The starting design is a 63-residue minibinder that lays two helices and their connecting loop against a UPF0158 family protein from *Flavisolibacter nicotianae*.

Target sequence: MTQIPQETVQEIADHLGMGFRVFLHRETWELVTYPNEDKSASFEPSMWKKEIKAVRKERDKYHEIEGMEPHDSFRIMEDFIATVNDLPLKDRLLRAIEQKKFFAHFKGHIDHSSVYRERWFQFRDQKMMVWVQEQLGRLA

Starting binder sequence: MTEEEFDDLYELFKSARKELKLIREVADDEDDDDEEFDRFAIQFMFLWRLFRQAKQDFKEANR

The predicted pose of the binder on its target:
Amino acid sequence: MTQIPQETVQEIADHLGMGFRVFLHRETWELVTYPNEDKSASFEPSMWKKEIKAVRKERDKYHEIEGMEPHDSFRIMEDFIATVNDLPLKDRLLRAIEQKKFFAHFKGHIDHSSVYRERWFQFRDQKMMVWVQEQLGRLA
Amino acid sequence: MTEEEFDDLYELFKSARKELKLIREVADDEDDDDEEFDRFAIQFMFLWRLFRQAKQDFKEANR
């Protein structure tokens, strides 16, 4: 059974986490990636012409790996808060995600603890890895 | 490039990646920050291309 290298799986997850579109070549495992037009204030196709052309040339051989939707991302925040044992912090985080600009408020509380800040990064990144691996498992 | 120089570049790349993920998360929450995201995404892509080339060159030099 052929497996995609773990390094490549990690790179897909990282680029999706940064808001990029990611295309995986199904024969070579080569990645093409560029910023997601829907997440850009002014997307300029000419800046990414090389990437866009590379995919277009062999479009039937590239699989786009999808990023999470906003509701999925919000659920990850909820799941992380469920793991927090510091009860005063947990209460502040729960209140933060009920507000407008919920990530900014969440981040504001997390940033006061280097331990929880690093745990959030690891938790978020692991969830994206699972998300990516599930998609890769569906490819023939 | 020395192993130390490559390790330094790798740490810089990891730091930039971590920062861009944070910028993306804030931008998802606030519409105003998409312009800042665009600027850092462009800079990150240039850094990413440099890192991939350096990694390949380092592997070849140490084959």

In the binder's first helix, Leu20 rests on target Met18 and Phe20, while Arg17, Lys18, Lys21 and Glu25 form salt bridges. The loop meets target Lys101 and Phe103, and the second helix runs from target Ser40 across Trp48 and Phe20 to Glu11. All structures and changes in binding described here come from calculation, not experiment.

## Variant 1

Isoleucine in place of Glu25, with asparagine in place of Asp28, is predicted to destabilize the complex greatly. Glu25 pairs with target Arg124, whereas Asp28 only grazes target Lys39. The variant cannot be placed reliably, so neither swap can be singled out.

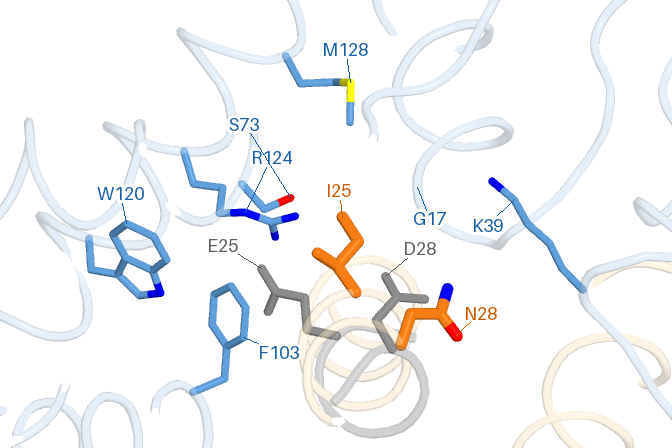
Ile25 and Asn28 (orange) replace the old side chains (gray) near target Lys39, Phe103 and Arg124 (blue). The close-ups each come from a single predicted structure, whose polar contacts are dashed; some don't hold up in repeat predictions, and the text doesn't count them.

## Variant 2

Tryptophan in place of Glu25 and phenylalanine in place of Ala41 rank far lower than the starting design. The original residues lie against target Phe103 and Phe20, respectively. No dependable binding mode emerges, perhaps because the larger rings lack room.

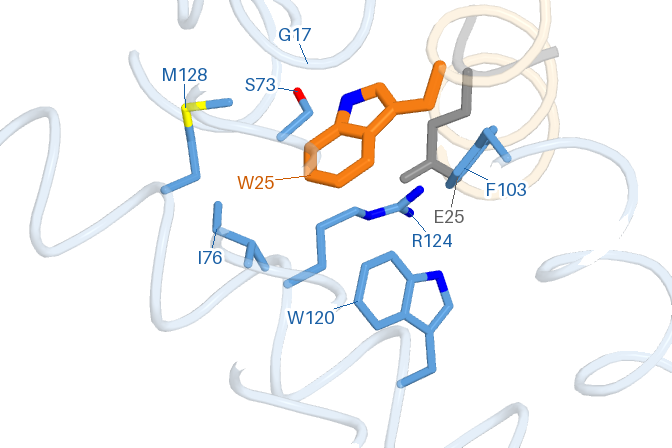
Tryptophan in place of Glu25, near target Phe103, Trp120 and Arg124.

## Variant 3

Arginine in place of Lys21, glutamate in place of Met45 and lysine in place of Arg52 are strongly disfavored by the calculation. Lys21 bridges target Asp14 and Asp125, Met45 covers target Phe20 and Trp48, and Arg52 makes little contact. A carboxylate beside those rings may be costly, but the new arrangement is uncertain.

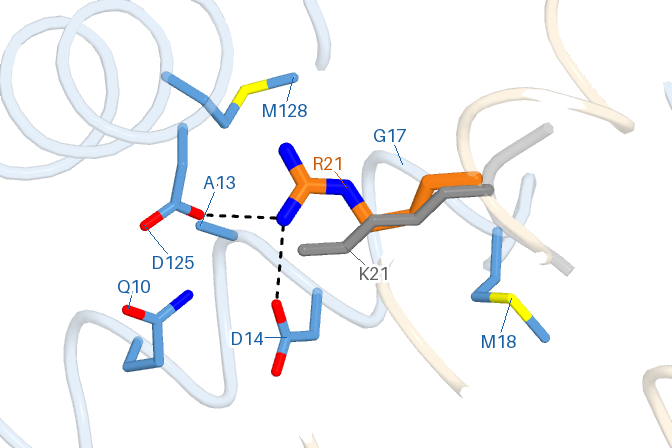
Arginine in place of Lys21, near target Asp14 and Asp125.

## Variant 4

Glutamate in place of Lys18, phenylalanine in place of Arg24 and lysine in place of Phe40 are predicted to be roughly neutral. Position 18 trades a salt bridge with target Glu118 for one with Arg124. Phe24 keeps the packing against target Met18, Gly19 and Lys39 but loses a hydrogen bond, and position 40 makes no lasting contact. Gains and losses may cancel, and the starting design is retained.

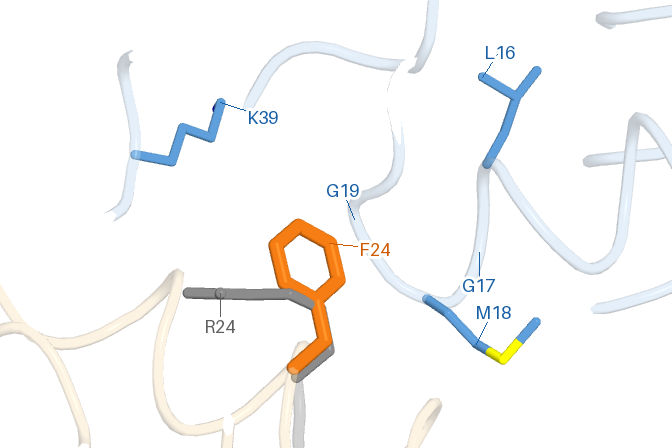
Phenylalanine in place of Arg24, beside target Met18, Gly19 and Lys39.

## Variant 5

With arginine in place of Leu22, tyrosine in place of Arg24 and arginine in place of Met45, the design ranks far lower. It has no trustworthy modelled position. Leu22 normally touches target Phe121, and Met45 target Trp48, so charge may be unwelcome on these aromatic surfaces.

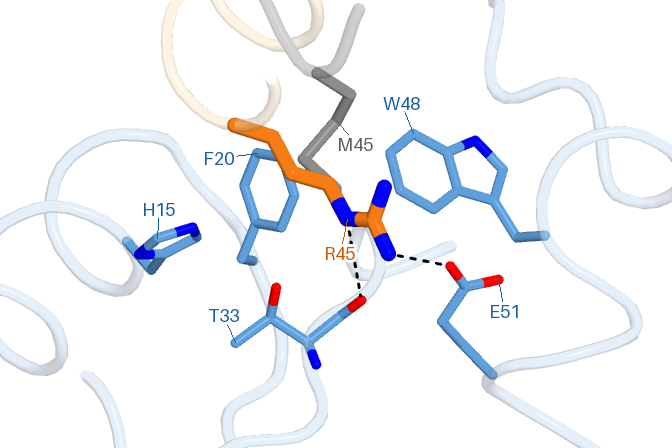
Arginine in place of Met45, near target Phe20, Trp48 and Glu51.

## Variant 6

Histidine in place of both Arg17 and Arg24 is predicted to be highly deleterious. Arg17 pairs with target Asp14, and Arg24 hydrogen-bonds to the backbone of target Lys39. Shorter, mostly uncharged histidine may reproduce neither interaction, though no reliable structure confirms this.

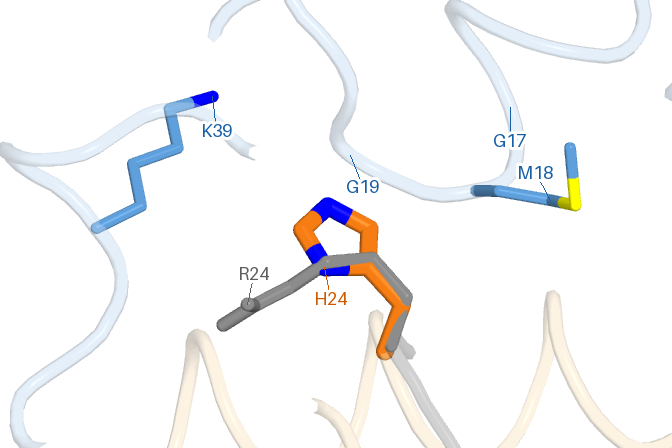
Histidine in place of Arg24, near target Met18 and Lys39.

## Variant 7

Arginine in place of the binder's Trp48 is predicted to stabilize the complex. On the second helix, the tryptophan lies against target Glu11, His15 and Thr33, hydrogen-bonding to Glu11. Arginine instead hydrogen-bonds to target His15 and Thr33 and forms a salt bridge with Glu51. A flexible cation appears to suit this polar, acidic patch, and the variant becomes the best design so far.

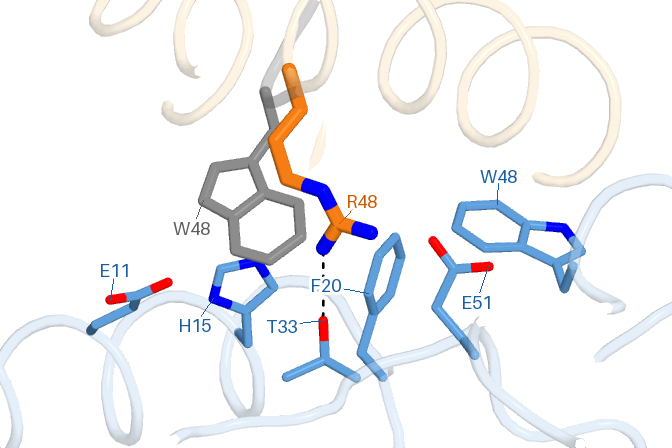
Arginine in place of binder Trp48, among target His15, Thr33 and Glu51.

## Variant 8

Phenylalanine in place of Lys18, arginine in place of Lys21 and tyrosine in place of Phe44 rank far lower than the best design so far. Arg21 preserves both salt bridges, and Tyr44 adds a hydrogen bond to target His15. However, position 18 loses target Glu118 and Phe121, and binder Arg24 loses packing against target Gly19 and Lys39, which may outweigh the gains.

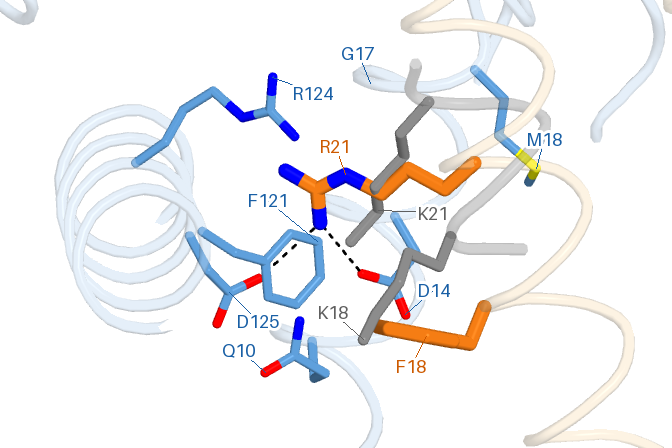
The swaps to Phe18 and Arg21, near target Asp14, Phe121 and Asp125.

## Variant 9

Leucine in place of Ile23, phenylalanine in place of Arg24 and arginine in place of Met45 are predicted to destabilize the complex severely. Position 23 stays off the interface, and Phe24 keeps its predecessor's packing without the hydrogen bond. Arg45 pairs with target Glu51 while binder Arg48 and Arg49 lose that partner, suggesting competition for one carboxylate.

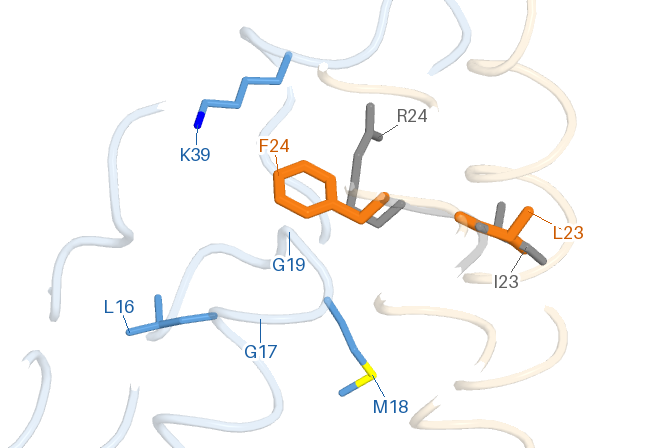
The swaps to Leu23 and Phe24, with target Met18, Gly19 and Lys39.

## Variant 10

Arginine in place of Leu22, alone, is heavily disfavored by the calculation. Leucine sits against target Lys107 and Phe121, whereas the variant finds no convincing placement. Exchanging nonpolar packing for a positive charge beside a lysine is a plausible cause.

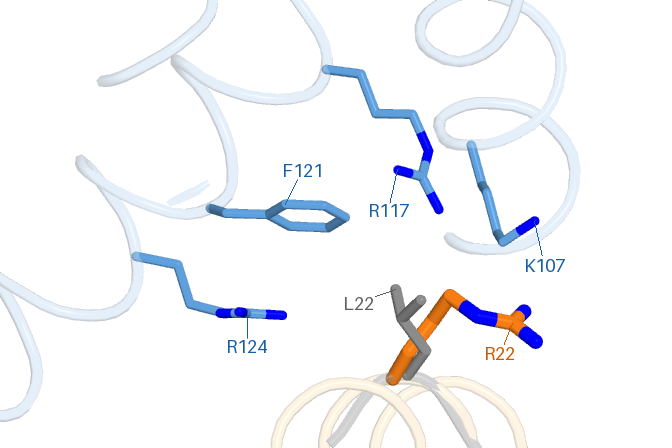
Arginine in place of Leu22, overlaid on the earlier pose near target Lys107 and Phe121.

## Variant 11

Alanine in place of Leu20 ranks far lower. Leucine contacts target Met18 and Phe20, and without it the binder's position becomes uncertain. A methyl group is probably too small to cover this hydrophobic patch.

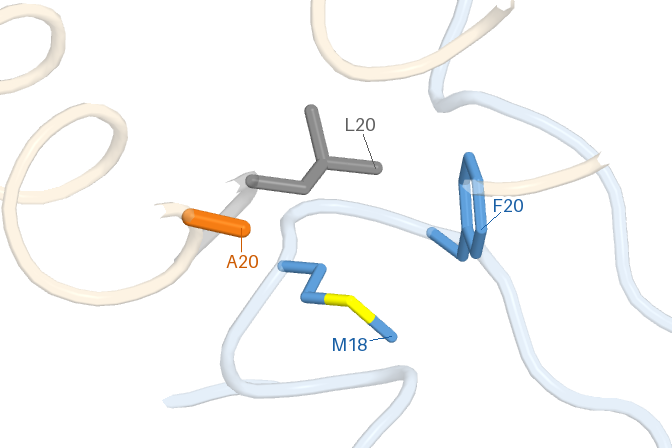
Alanine in place of Leu20, near target Met18 and Phe20.

## Variant 12

Leucine in place of Asp38 is predicted to be deleterious. Aspartate hydrogen-bonds to a target loop, at Ser40 and the backbone of Ala41 and Ser42. Leucine touches target Ser40 and Phe43, but this packing apparently cannot repay the lost bonds.

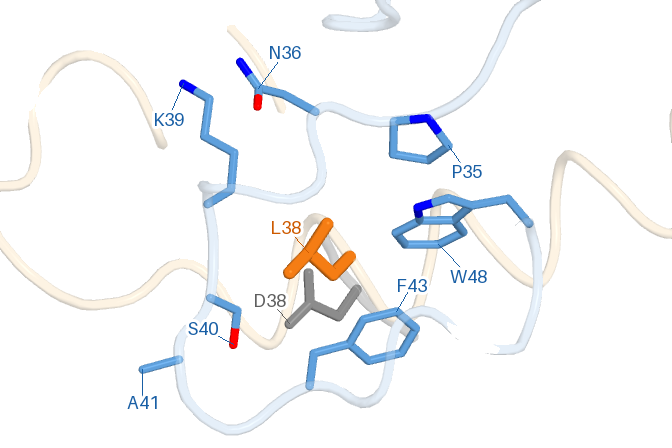
Leucine in place of Asp38, beside target Ser40, Ala41 and Phe43.

## Variant 13

Isoleucine in place of Leu20, with proline in place of Asp29, is strongly disfavored by the calculation. The modelled complex is unreliable. Proline cannot reproduce the hydrogen bonds from Asp29 to the backbone of target Phe103 and Ala104, and isoleucine may fit target Met18 and Phe20 less well; either could matter.

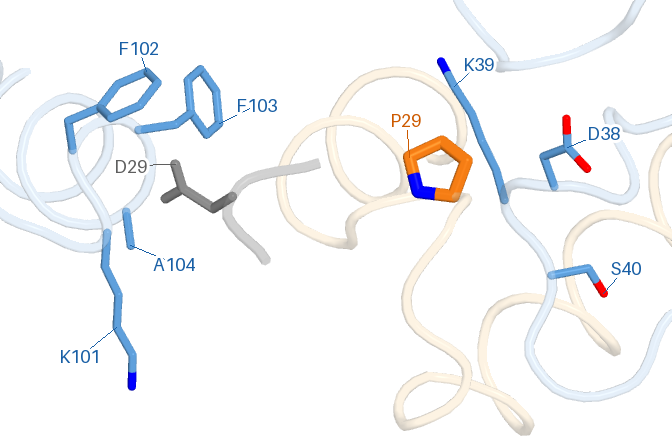
Proline in place of Asp29, overlaid on the earlier pose near target Phe103 and Ala104.

## Variant 14

With glutamate in place of Arg17, valine in place of Phe44 and histidine in place of Met45, the design ranks far lower. Its contacts cannot be assigned with confidence. Glu17 might repel target Asp14, the arginine's partner, and valine would cover less of target Met18 and Phe20.

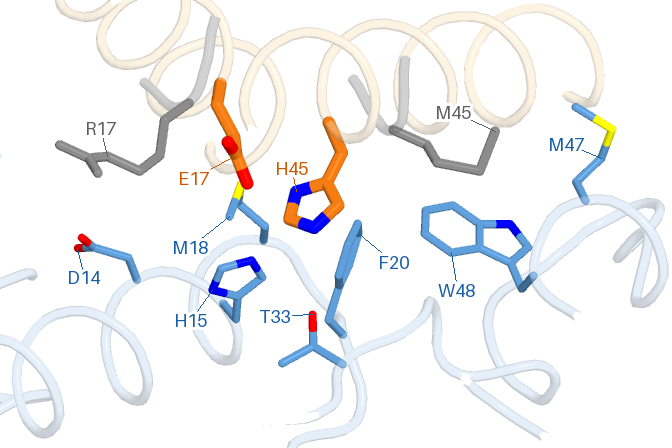
The swaps to Glu17 and His45, overlaid on the earlier pose near target Asp14 and Trp48.

## Variant 15

Leucine in place of Glu25 and alanine in place of Leu50 are predicted to be beneficial, and both are carried forward. Position 25 gives up its salt bridge with target Arg124 and nestles among target Phe103, Phe106 and Trp120. Binder Glu19 also gains salt bridges with target Lys107 and Arg117. Position 50 makes no steady contact, so Leu25 is the likelier contributor, although it is not tested alone. The contrast with isoleucine and tryptophan here may reflect shape or the other differences between those variants.

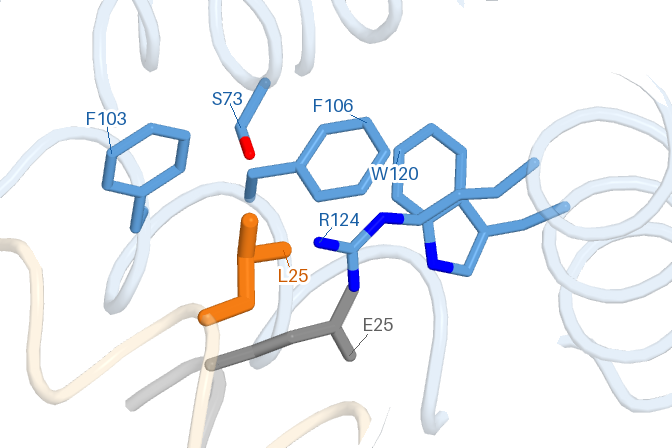
Leucine in place of Glu25, among target Phe103, Phe106 and Trp120.

## Variant 16

Glutamate in place of Asp34, tyrosine in place of Phe37 and glutamine in place of Met45 are together predicted to stabilize the complex further, and all are kept. Each old side chain only packs against the target, while each new one hydrogen-bonds to its backbone: Glu34 at target Ala41, Tyr37 at target Met18 and Gly19, and Gln45 at target Met47. Gln45 also bonds to target Glu51 without displacing binder Arg48. These bonds plausibly explain the gain, but their separate contributions are unknown.

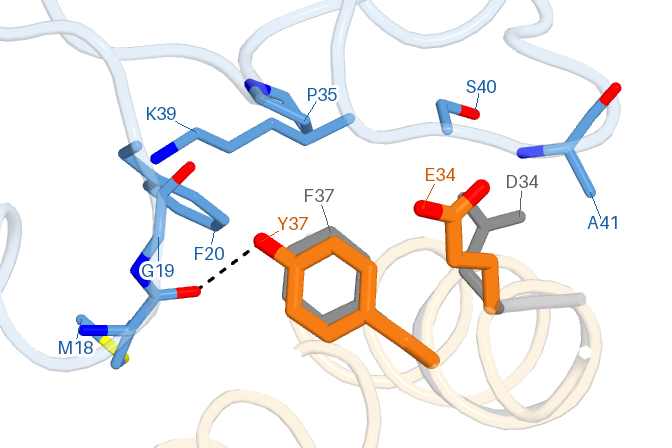
The swaps to Glu34 and Tyr37, beside target Met18, Gly19 and Ala41.

## Variant 17

Valine in place of Leu20, with leucine in place of Ile42, is predicted to be highly deleterious. Position 42 still touches target Met47, but Val20 reaches only target Met18. Binder Phe44 also loses target Phe20, and Gln45 loses its hydrogen bonds, suggesting that a shorter residue at position 20 may unsettle the wider interface.

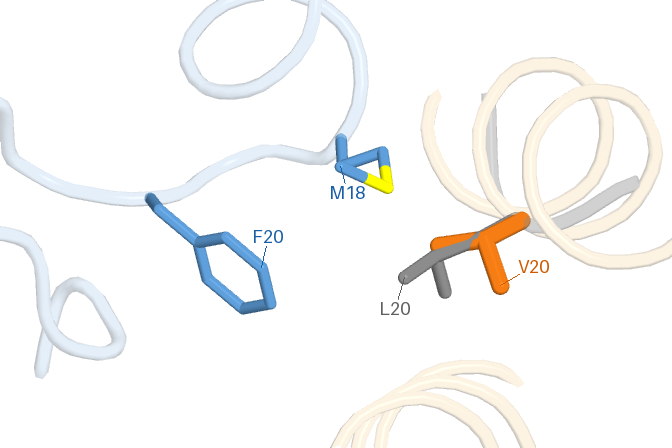
Valine in place of Leu20, near target Met18 and Phe20.

## Final design and target preferences

The best design overall is variant 16, which ranks far higher than the start and carries Leu25, Glu34, Tyr37, Gln45, Arg48 and Ala50.

Final binder sequence: MTEEEFDDLYELFKSARKELKLIRLVADDEDDDEEEYDRFAIQFQFLRRAFRQAKQDFKEANR

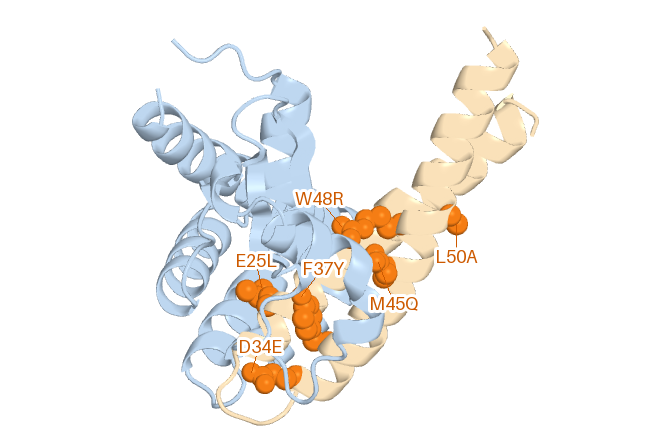
The final complex, with the target pale blue, the binder pale orange and the changed side chains as orange spheres.

The predictions favor well-fitted hydrophobic side chains at two sites: binder Leu20 and Phe44 over target Met18 and Phe20, and binder Leu22 and Leu25 against the target aromatics Phe103, Phe106, Trp120 and Phe121. Around these, the preferred design keeps positive residues at 17, 18 and 21 facing target Asp14, Glu118 and Asp125, and places arginine at 48 toward target Glu51. Binder Arg24, Asp29, Glu34, Tyr37, Asp38 and Gln45 supply hydrogen bonds to the target backbone.

Single swaps argue against trimming Leu20, putting a positive charge at 22 or making Asp38 nonpolar. Less certainly, combined swaps argue against a charge at 45, where the predictions favor a design with neutral, hydrogen-bonding glutamine.